Side-chain swaps in a minibinder against Pseudomonas FhuF

Target, the siderophore-iron reductase FhuF from Pseudomonas: MLDETLLDQLFRFDGAFLRSTCRLSSHVEGRGLNEFRDPQTCTDLLSLYAHYYPAAPRAALVSQWSMDLICVTLALPLAAAAQNLRCSVRDPHVALENGMPVAQVFAAGEVLPLNDPLAFAQKLLTDDMAPLVQALASAGRVAQRLLWNNVAAAIDVALDYFQMPHAPQWRERLFRERHWVDGTRNPLYGFLQLAPGPSGVPLLMRKVCCLHHQLGDVRPYCDNCPLVPGADVTQPHQA

Starting binder, 77 residues: MKELKTKLRKFLTHFLFHFISSLFDILKELMMAIEENEDVDPSEALKILEDYEKYKISSKELKEKISKFIEKIKKAQ

The site on the target comprised a largely hydrophobic helical surface (F17, L18, M67, C71, A154, V157, Y161), polar and charged residues including D14, Q64, D68, E97 and H212, and a loop spanning V218 to N224. The binder laid its first helix along the helical surface, with further contacts from its other helices and loops. All structures and binding outcomes here were predicted by computation, and none was measured. Swaps always refer to binder residues, and each mutant was built on the best design so far.

The first mutant carried F24K in helix 2, where the phenylalanine had rested against target F17 and Y161. If tested, it was expected to come out behind the starting design. Its position on the target could not be modelled reliably, but a charged lysine was probably a poor substitute for a ring beside two aromatic side chains.

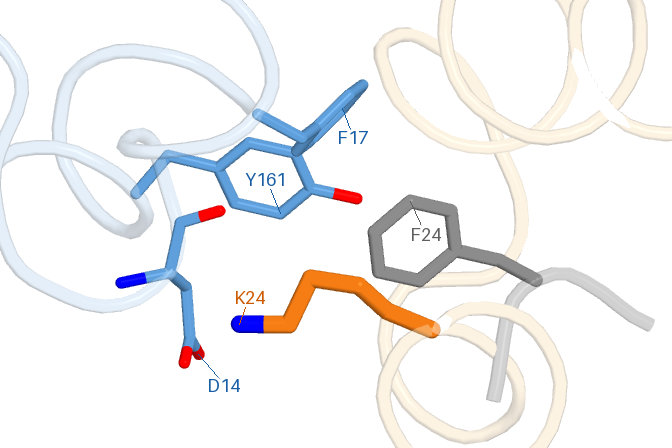
F24K near target D14, F17 and Y161, with the old side chain in gray, the new one in orange and target residues in blue. Only one of the repeated predictions is pictured each time, with dashes for its possible hydrogen bonds; the text counts only contacts that most of the models share.

K10N and S22A were made together. In helix 1, K10 had formed a salt bridge with target E97, while S22 in helix 2 had no consistent partner. The mutant looked like neither a better nor a worse binder in the prediction and was not kept. N10 only grazed target E97, and A22 met target P236. Either the salt bridge mattered little or the new contact offset its loss.

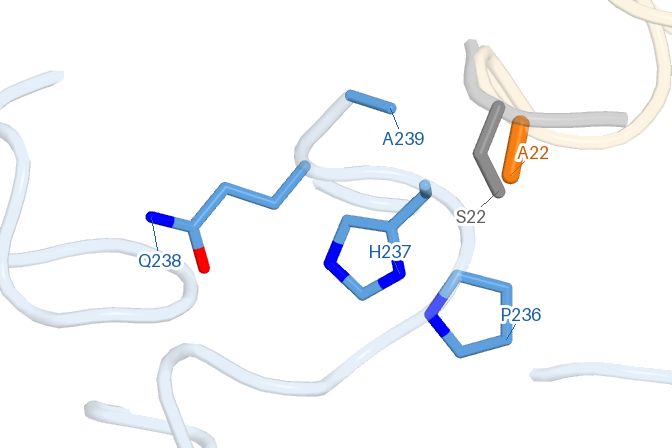
S22A near target P236, H237, Q238 and A239.

L16F and F24Y altered helices 1 and 2. Both old residues had touched target F17 and Y161, and L16 also reached target L18 and V157. Assessed against the target, the mutant showed a predicted loss in affinity. No dependable binding arrangement emerged. Enlarging two side chains that shared a surface may have crowded it, though either swap could have been responsible.

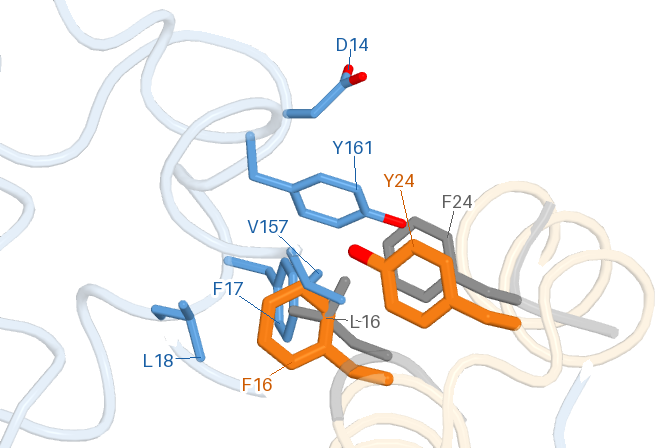
L16F and F24Y among target D14, F17, L18, V157 and Y161.

L12W replaced a helix 1 leucine that lay against target F17, and S22L replaced the serine with no regular contact. The computed consequence was weaker binding. The mutant's placement was too uncertain to assign contacts. Tryptophan may have been too bulky beside target F17, but its effect was not separated from that of S22L.

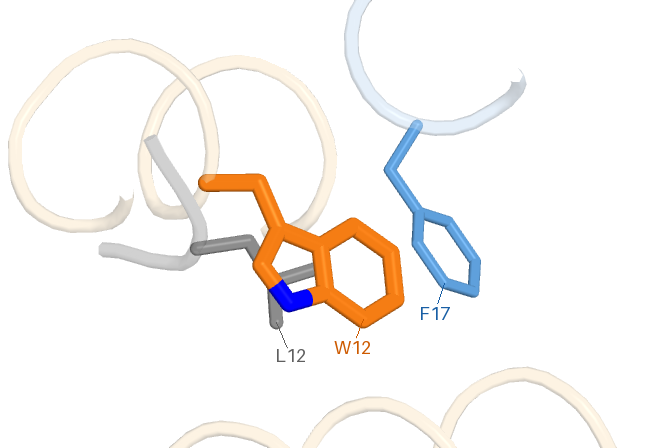
L12W beside target F17.

F11I changed a helix 1 residue with no lasting target contact. It came with Y55R, at a loop tyrosine that had hydrogen-bonded to the backbone of target L215 and touched target G216, V218 and R219. The pair tended to worsen modelled binding and left the complex poorly defined. Arginine might have been repelled by target R219, or F11I might have disturbed the binder's own fold.

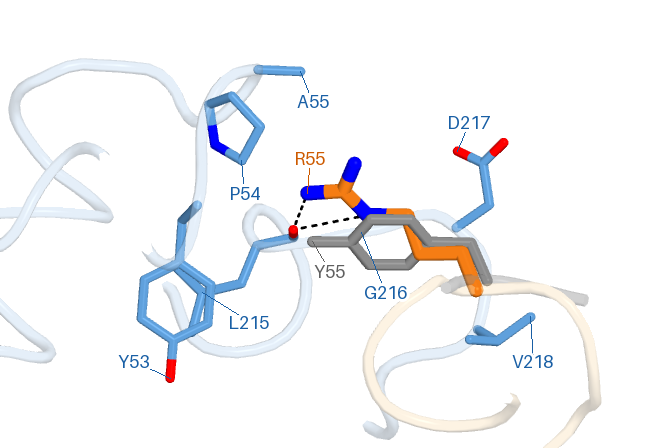
Y55R near target Y53, P54, A55 and L215 to V218.

H18V and I20Q affected the end of helix 1 and the following loop. H18 had hydrogen-bonded to target Q64 and contacted target M67 and H212, while I20 sat against target H212 and P220. The swaps appeared detrimental to predicted binding. No trustworthy pose was obtained, but valine cannot make a side-chain hydrogen bond and glutamine is more polar than isoleucine, so either could have cost an interaction.

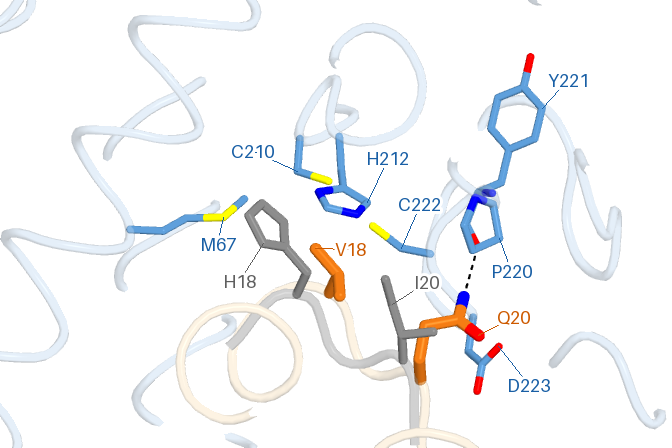
H18V and I20Q near target M67, C210, H212 and P220 to D223.

I20Y and S22Y put tyrosines in place of the isoleucine touching target H212 and P220 and the nearby unengaged serine. In a test, this mutant would be expected to fall behind the best design so far, which was still the start. Its contacts could not be established. The large rings may have been hard to accommodate against the target loop.

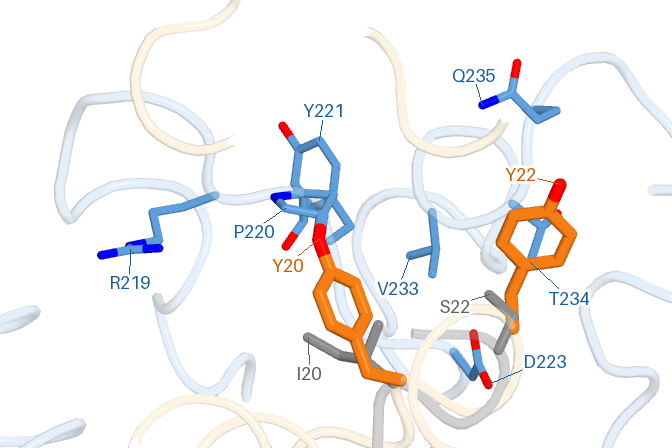
I20Y and S22Y near target R219, P220, Y221, D223 and V233 to Q235.

H18N was combined with F19G. H18 had engaged target Q64, M67 and H212, and the loop residue F19 had leaned on target V157, D223 and N224, with a main-chain hydrogen bond to D223. The mutant looked like a far better binder in the model, and both swaps were carried forward. N18 kept the hydrogen bond to target Q64 and the contact with target H212, while G19 kept only the backbone bond. Since neither gained a contact, the smaller residues may have relieved crowding or eased the turn out of helix 1. Their separate contributions were unknown.

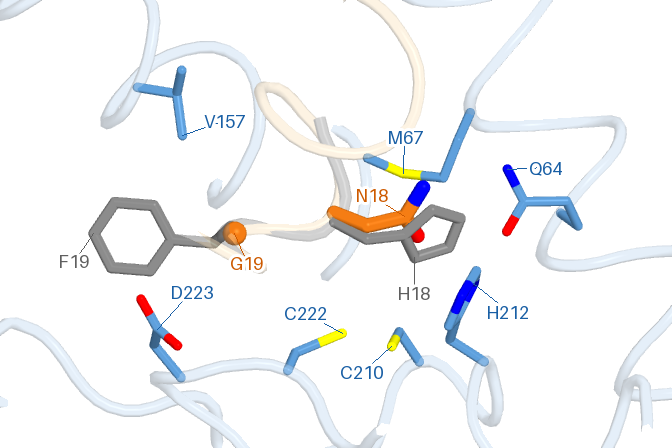
H18N and F19G near target Q64, M67, V157, H212, C222 and D223.

G19N and Y55G followed. G19 had offered only its backbone bond to target D223, and Y55 had bonded to the backbone of target L215 while touching target G216 and R219. The computed result was a gain in affinity, and this mutant became the best design so far. N19 preserved the backbone bond and added contact with target N224, whereas G55 scarcely reached target V218. Elsewhere, binder K10 met target M100, and binder E53 formed a backbone hydrogen bond with target R219. The asparagine's contact may have helped, or glycine may have let the end of helix 3 settle against the target.

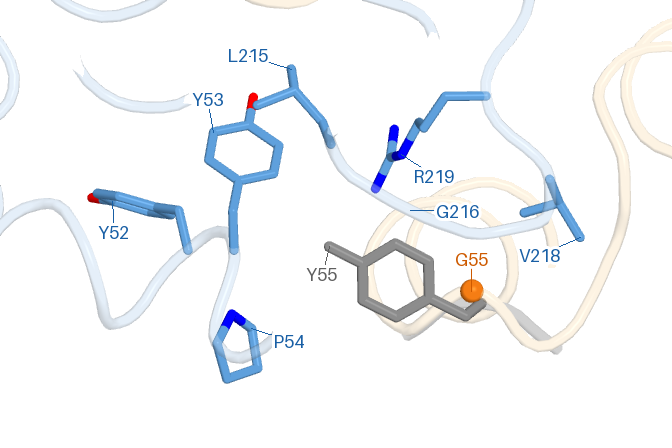
Y55G near target Y52, Y53, P54, L215, G216, V218 and R219.

L12K alone replaced the leucine lying against target F17. As a consequence, predicted binding worsened, and the leucine was retained. K12 still touched target F17, but binder T13 lost a contact with target L18. Lysine's aliphatic stem could presumably cover part of the ring, while its charged tip suited this hydrophobic patch less well.

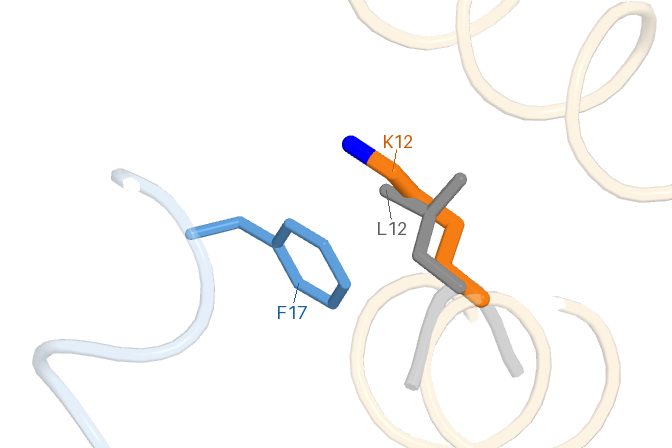
L12K beside target F17.

I20N and S58I changed two loop residues, I20 against target H212 and P220, and S58 against target V218. Together they worsened modelled binding greatly. The binder shifted, bringing N20 to target D223 and I58 to target Q235 and P236. Binder N18 gained a hydrogen bond to target R206, and binder Y52 met target P220. However, binder T13 and F17 both left target L18, and binder H14 lost its hydrogen bond to target D68. The isoleucine at 20 may have helped hold helix 1 in place, although S58I could also have driven the movement.

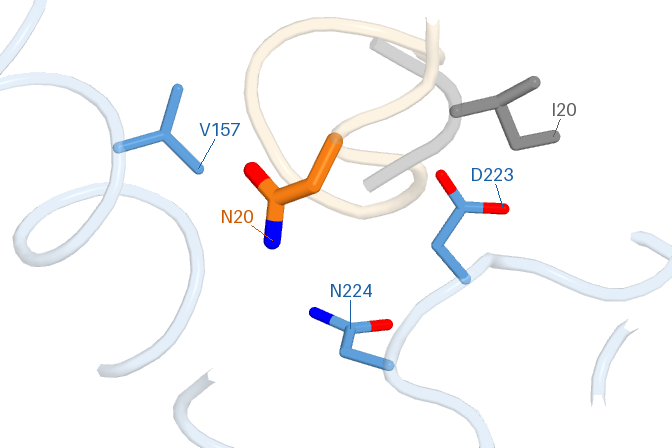
I20N near target V157, D223 and N224, with the old binder laid onto the new pose.

N19S and I20K altered adjacent loop positions. N19 had bonded to the backbone of target D223 and touched target N224, and I20 had contacted target H212 and P220. The swaps appeared severely detrimental to predicted binding. The binder adopted a different pose, with S19 just brushing target V157 and K20 just brushing target D223. Loss of both the backbone bond and the nonpolar contacts suggested that this loop helped to position the whole binder.

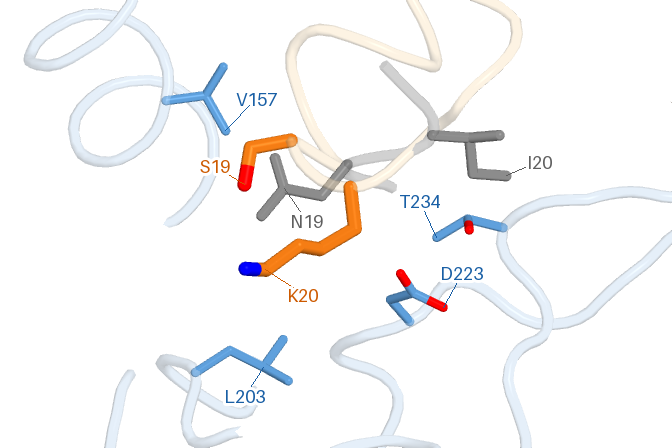
I20K and N19S near target V157, L203, D223 and T234, with the old binder superimposed on the new pose.

L12I and T13I lay in helix 1, where L12 had touched target F17 and T13 had touched target L18 and C71. If tested, the mutant was expected to come out level with the best design so far, and it was not adopted. I12 stayed on target F17, and I13 contacted target F17 and L18. Binder K28 also reached target F17, but binder L16 lost that ring and binder K10 lost target M100. The isoleucines seemed to redistribute contact without a net benefit.

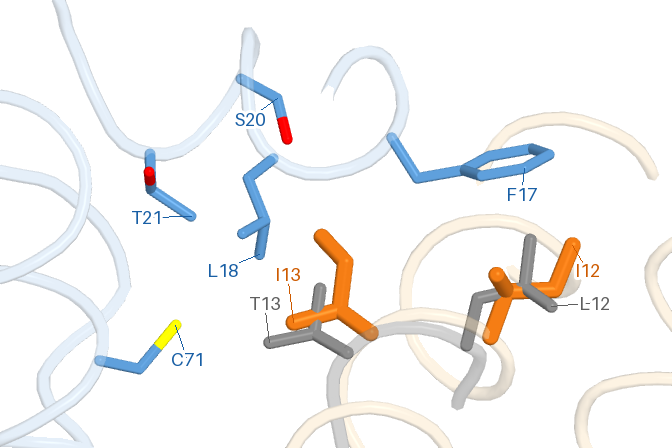
T13I and L12I near target F17, L18, S20, T21 and C71.

N18D was paired with K28R. N18 had hydrogen-bonded to target Q64 and touched target H212, and K28 in helix 2 had formed a salt bridge with target D14. The mutant looked like a worse binder in the prediction. Yet D18 hydrogen-bonded to both target Q64 and H212, and R28 kept the salt bridge, so the contacts did not explain the result. One possibility was the cost of removing water from a charged aspartate.

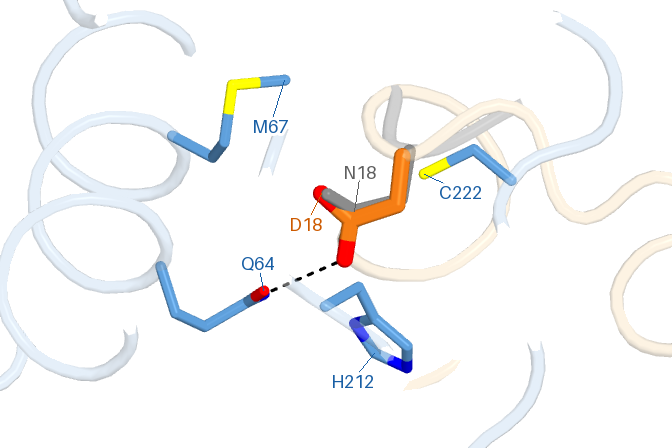
N18D near target Q64, M67, H212 and C222.

M31Y replaced a helix 2 methionine that had made no persistent contact with the target. This mutant gave a predicted gain in affinity and was carried forward. Y31 hydrogen-bonded to the backbone of target G15 and lay against target G15 and F17. Binder M32 gained contact with target D14, although binder L16 lost target F17. Tyrosine probably suited this spot by offering both a ring for the target phenylalanine and a hydroxyl for the nearby backbone.

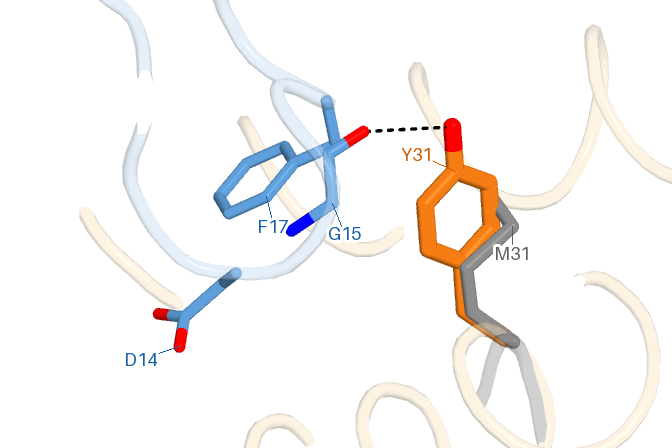
M31Y near target D14, G15 and F17.

Y52R changed a helix 3 tyrosine that had rested on target R219. Predicted binding held, and the swap was not kept. R52 formed a hydrogen bond to the backbone of target V218 but brought its positive charge close to target R219. The attraction and repulsion may have roughly cancelled.

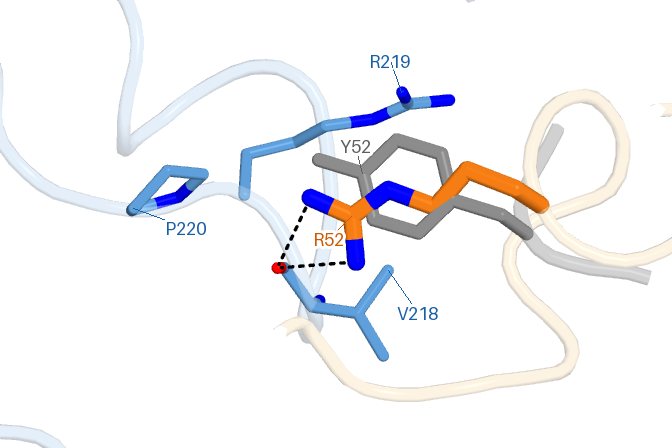
Y52R near target V218, R219 and P220.

K10S and Y31F replaced the lysine paired with target E97 and the tyrosine that bonded to the backbone of target G15 and touched target F17. The combination worsened modelled binding greatly, and the binder moved. S10 hydrogen-bonded to target Y49, Q64 and D68 and touched target M100, while F31 kept only target F17. Binder H14, L16 and F17 gained target H212, F17 and M67, respectively, whereas binder R9, T13 and K28 lost target F17, L18 and D14. Because the earlier mutant containing K10N had tolerated losing the salt bridge, the missing tyrosine hydroxyl or a displacement driven by serine seemed likelier causes, though neither was isolated.

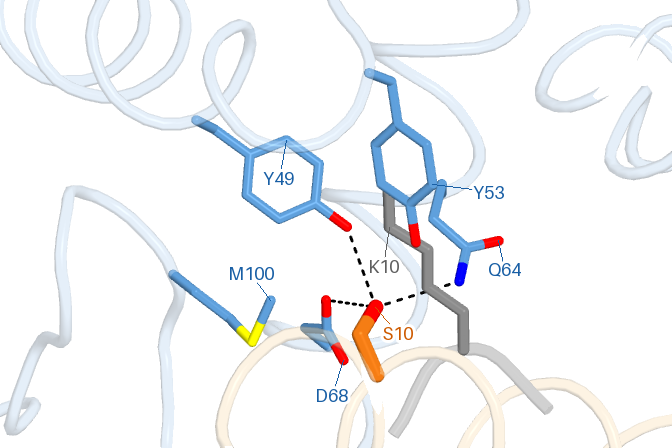
K10S near target Y49, Y53, Q64, D68 and M100, with the old binder laid onto the new pose.

Y52R was also combined with S58Y. Y52 had contacted target R219, and S58 had only skimmed target V218. The pair appeared strongly detrimental to predicted binding, and no reliable placement was found. As Y52R alone had been neutral, the loss pointed to S58Y, by itself or in concert with the arginine. Together with the mutant containing S58I, this suggested little room for a large side chain at position 58.

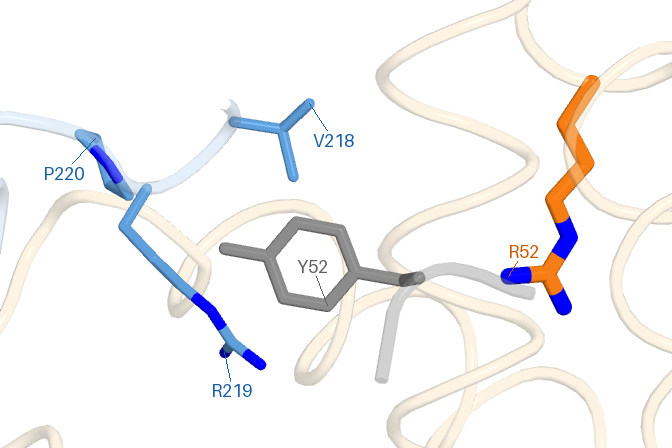
Y52R near target V218, R219 and P220, with the mutant laid onto the earlier design's pose.

The best design overall carried H18N, F19N, M31Y and Y55G and was predicted to bind far better than the start. Its sequence was: MKELKTKLRKFLTHFLFNNISSLFDILKELYMAIEENEDVDPSEALKILEDYEKGKISSKELKEKISKFIEKIKKAQ

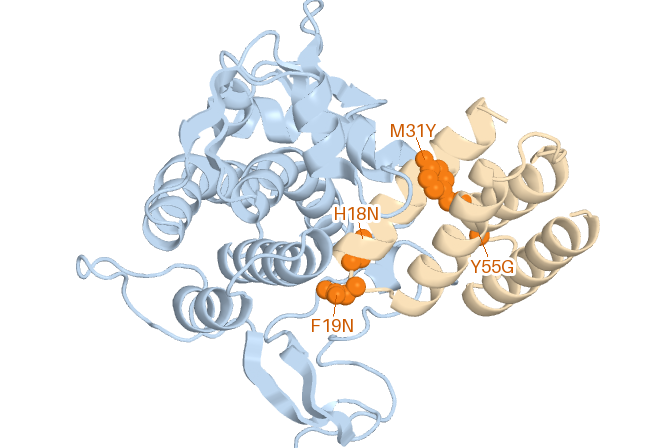
The whole final complex, with the target in pale blue, the binder in pale orange and side chains that differ from the start as orange spheres.

The predictions favored a largely nonpolar binder face, formed by L12, T13, L16, F17 and F24, over target F17, L18, C71, A154, V157 and Y161. Tyrosine at binder position 31 extended that face and bonded to the backbone of target G15. Where helix 1 ended, they favored a compact, neutral hydrogen-bonding residue at 18 for target Q64, glycine or asparagine at 19 with its backbone bonded to target D223, and isoleucine at 20 against target H212, P220 and C222. Binder K10, H14, S21 and K28 supplied polar partners for target E97, D68, D223 and D14, respectively, although binder H14, F17 and S21 were never varied. Position 55 did not need its aromatic ring.

The predictions most directly disfavored lysine at binder positions 12 and 24, beside target F17. With less certainty, because the swaps came in pairs, they also disfavored added bulk at 12, 16 and 58, valine or aspartate at 18, polar, charged or aromatic replacements at 20, and removal of the hydroxyl at 31.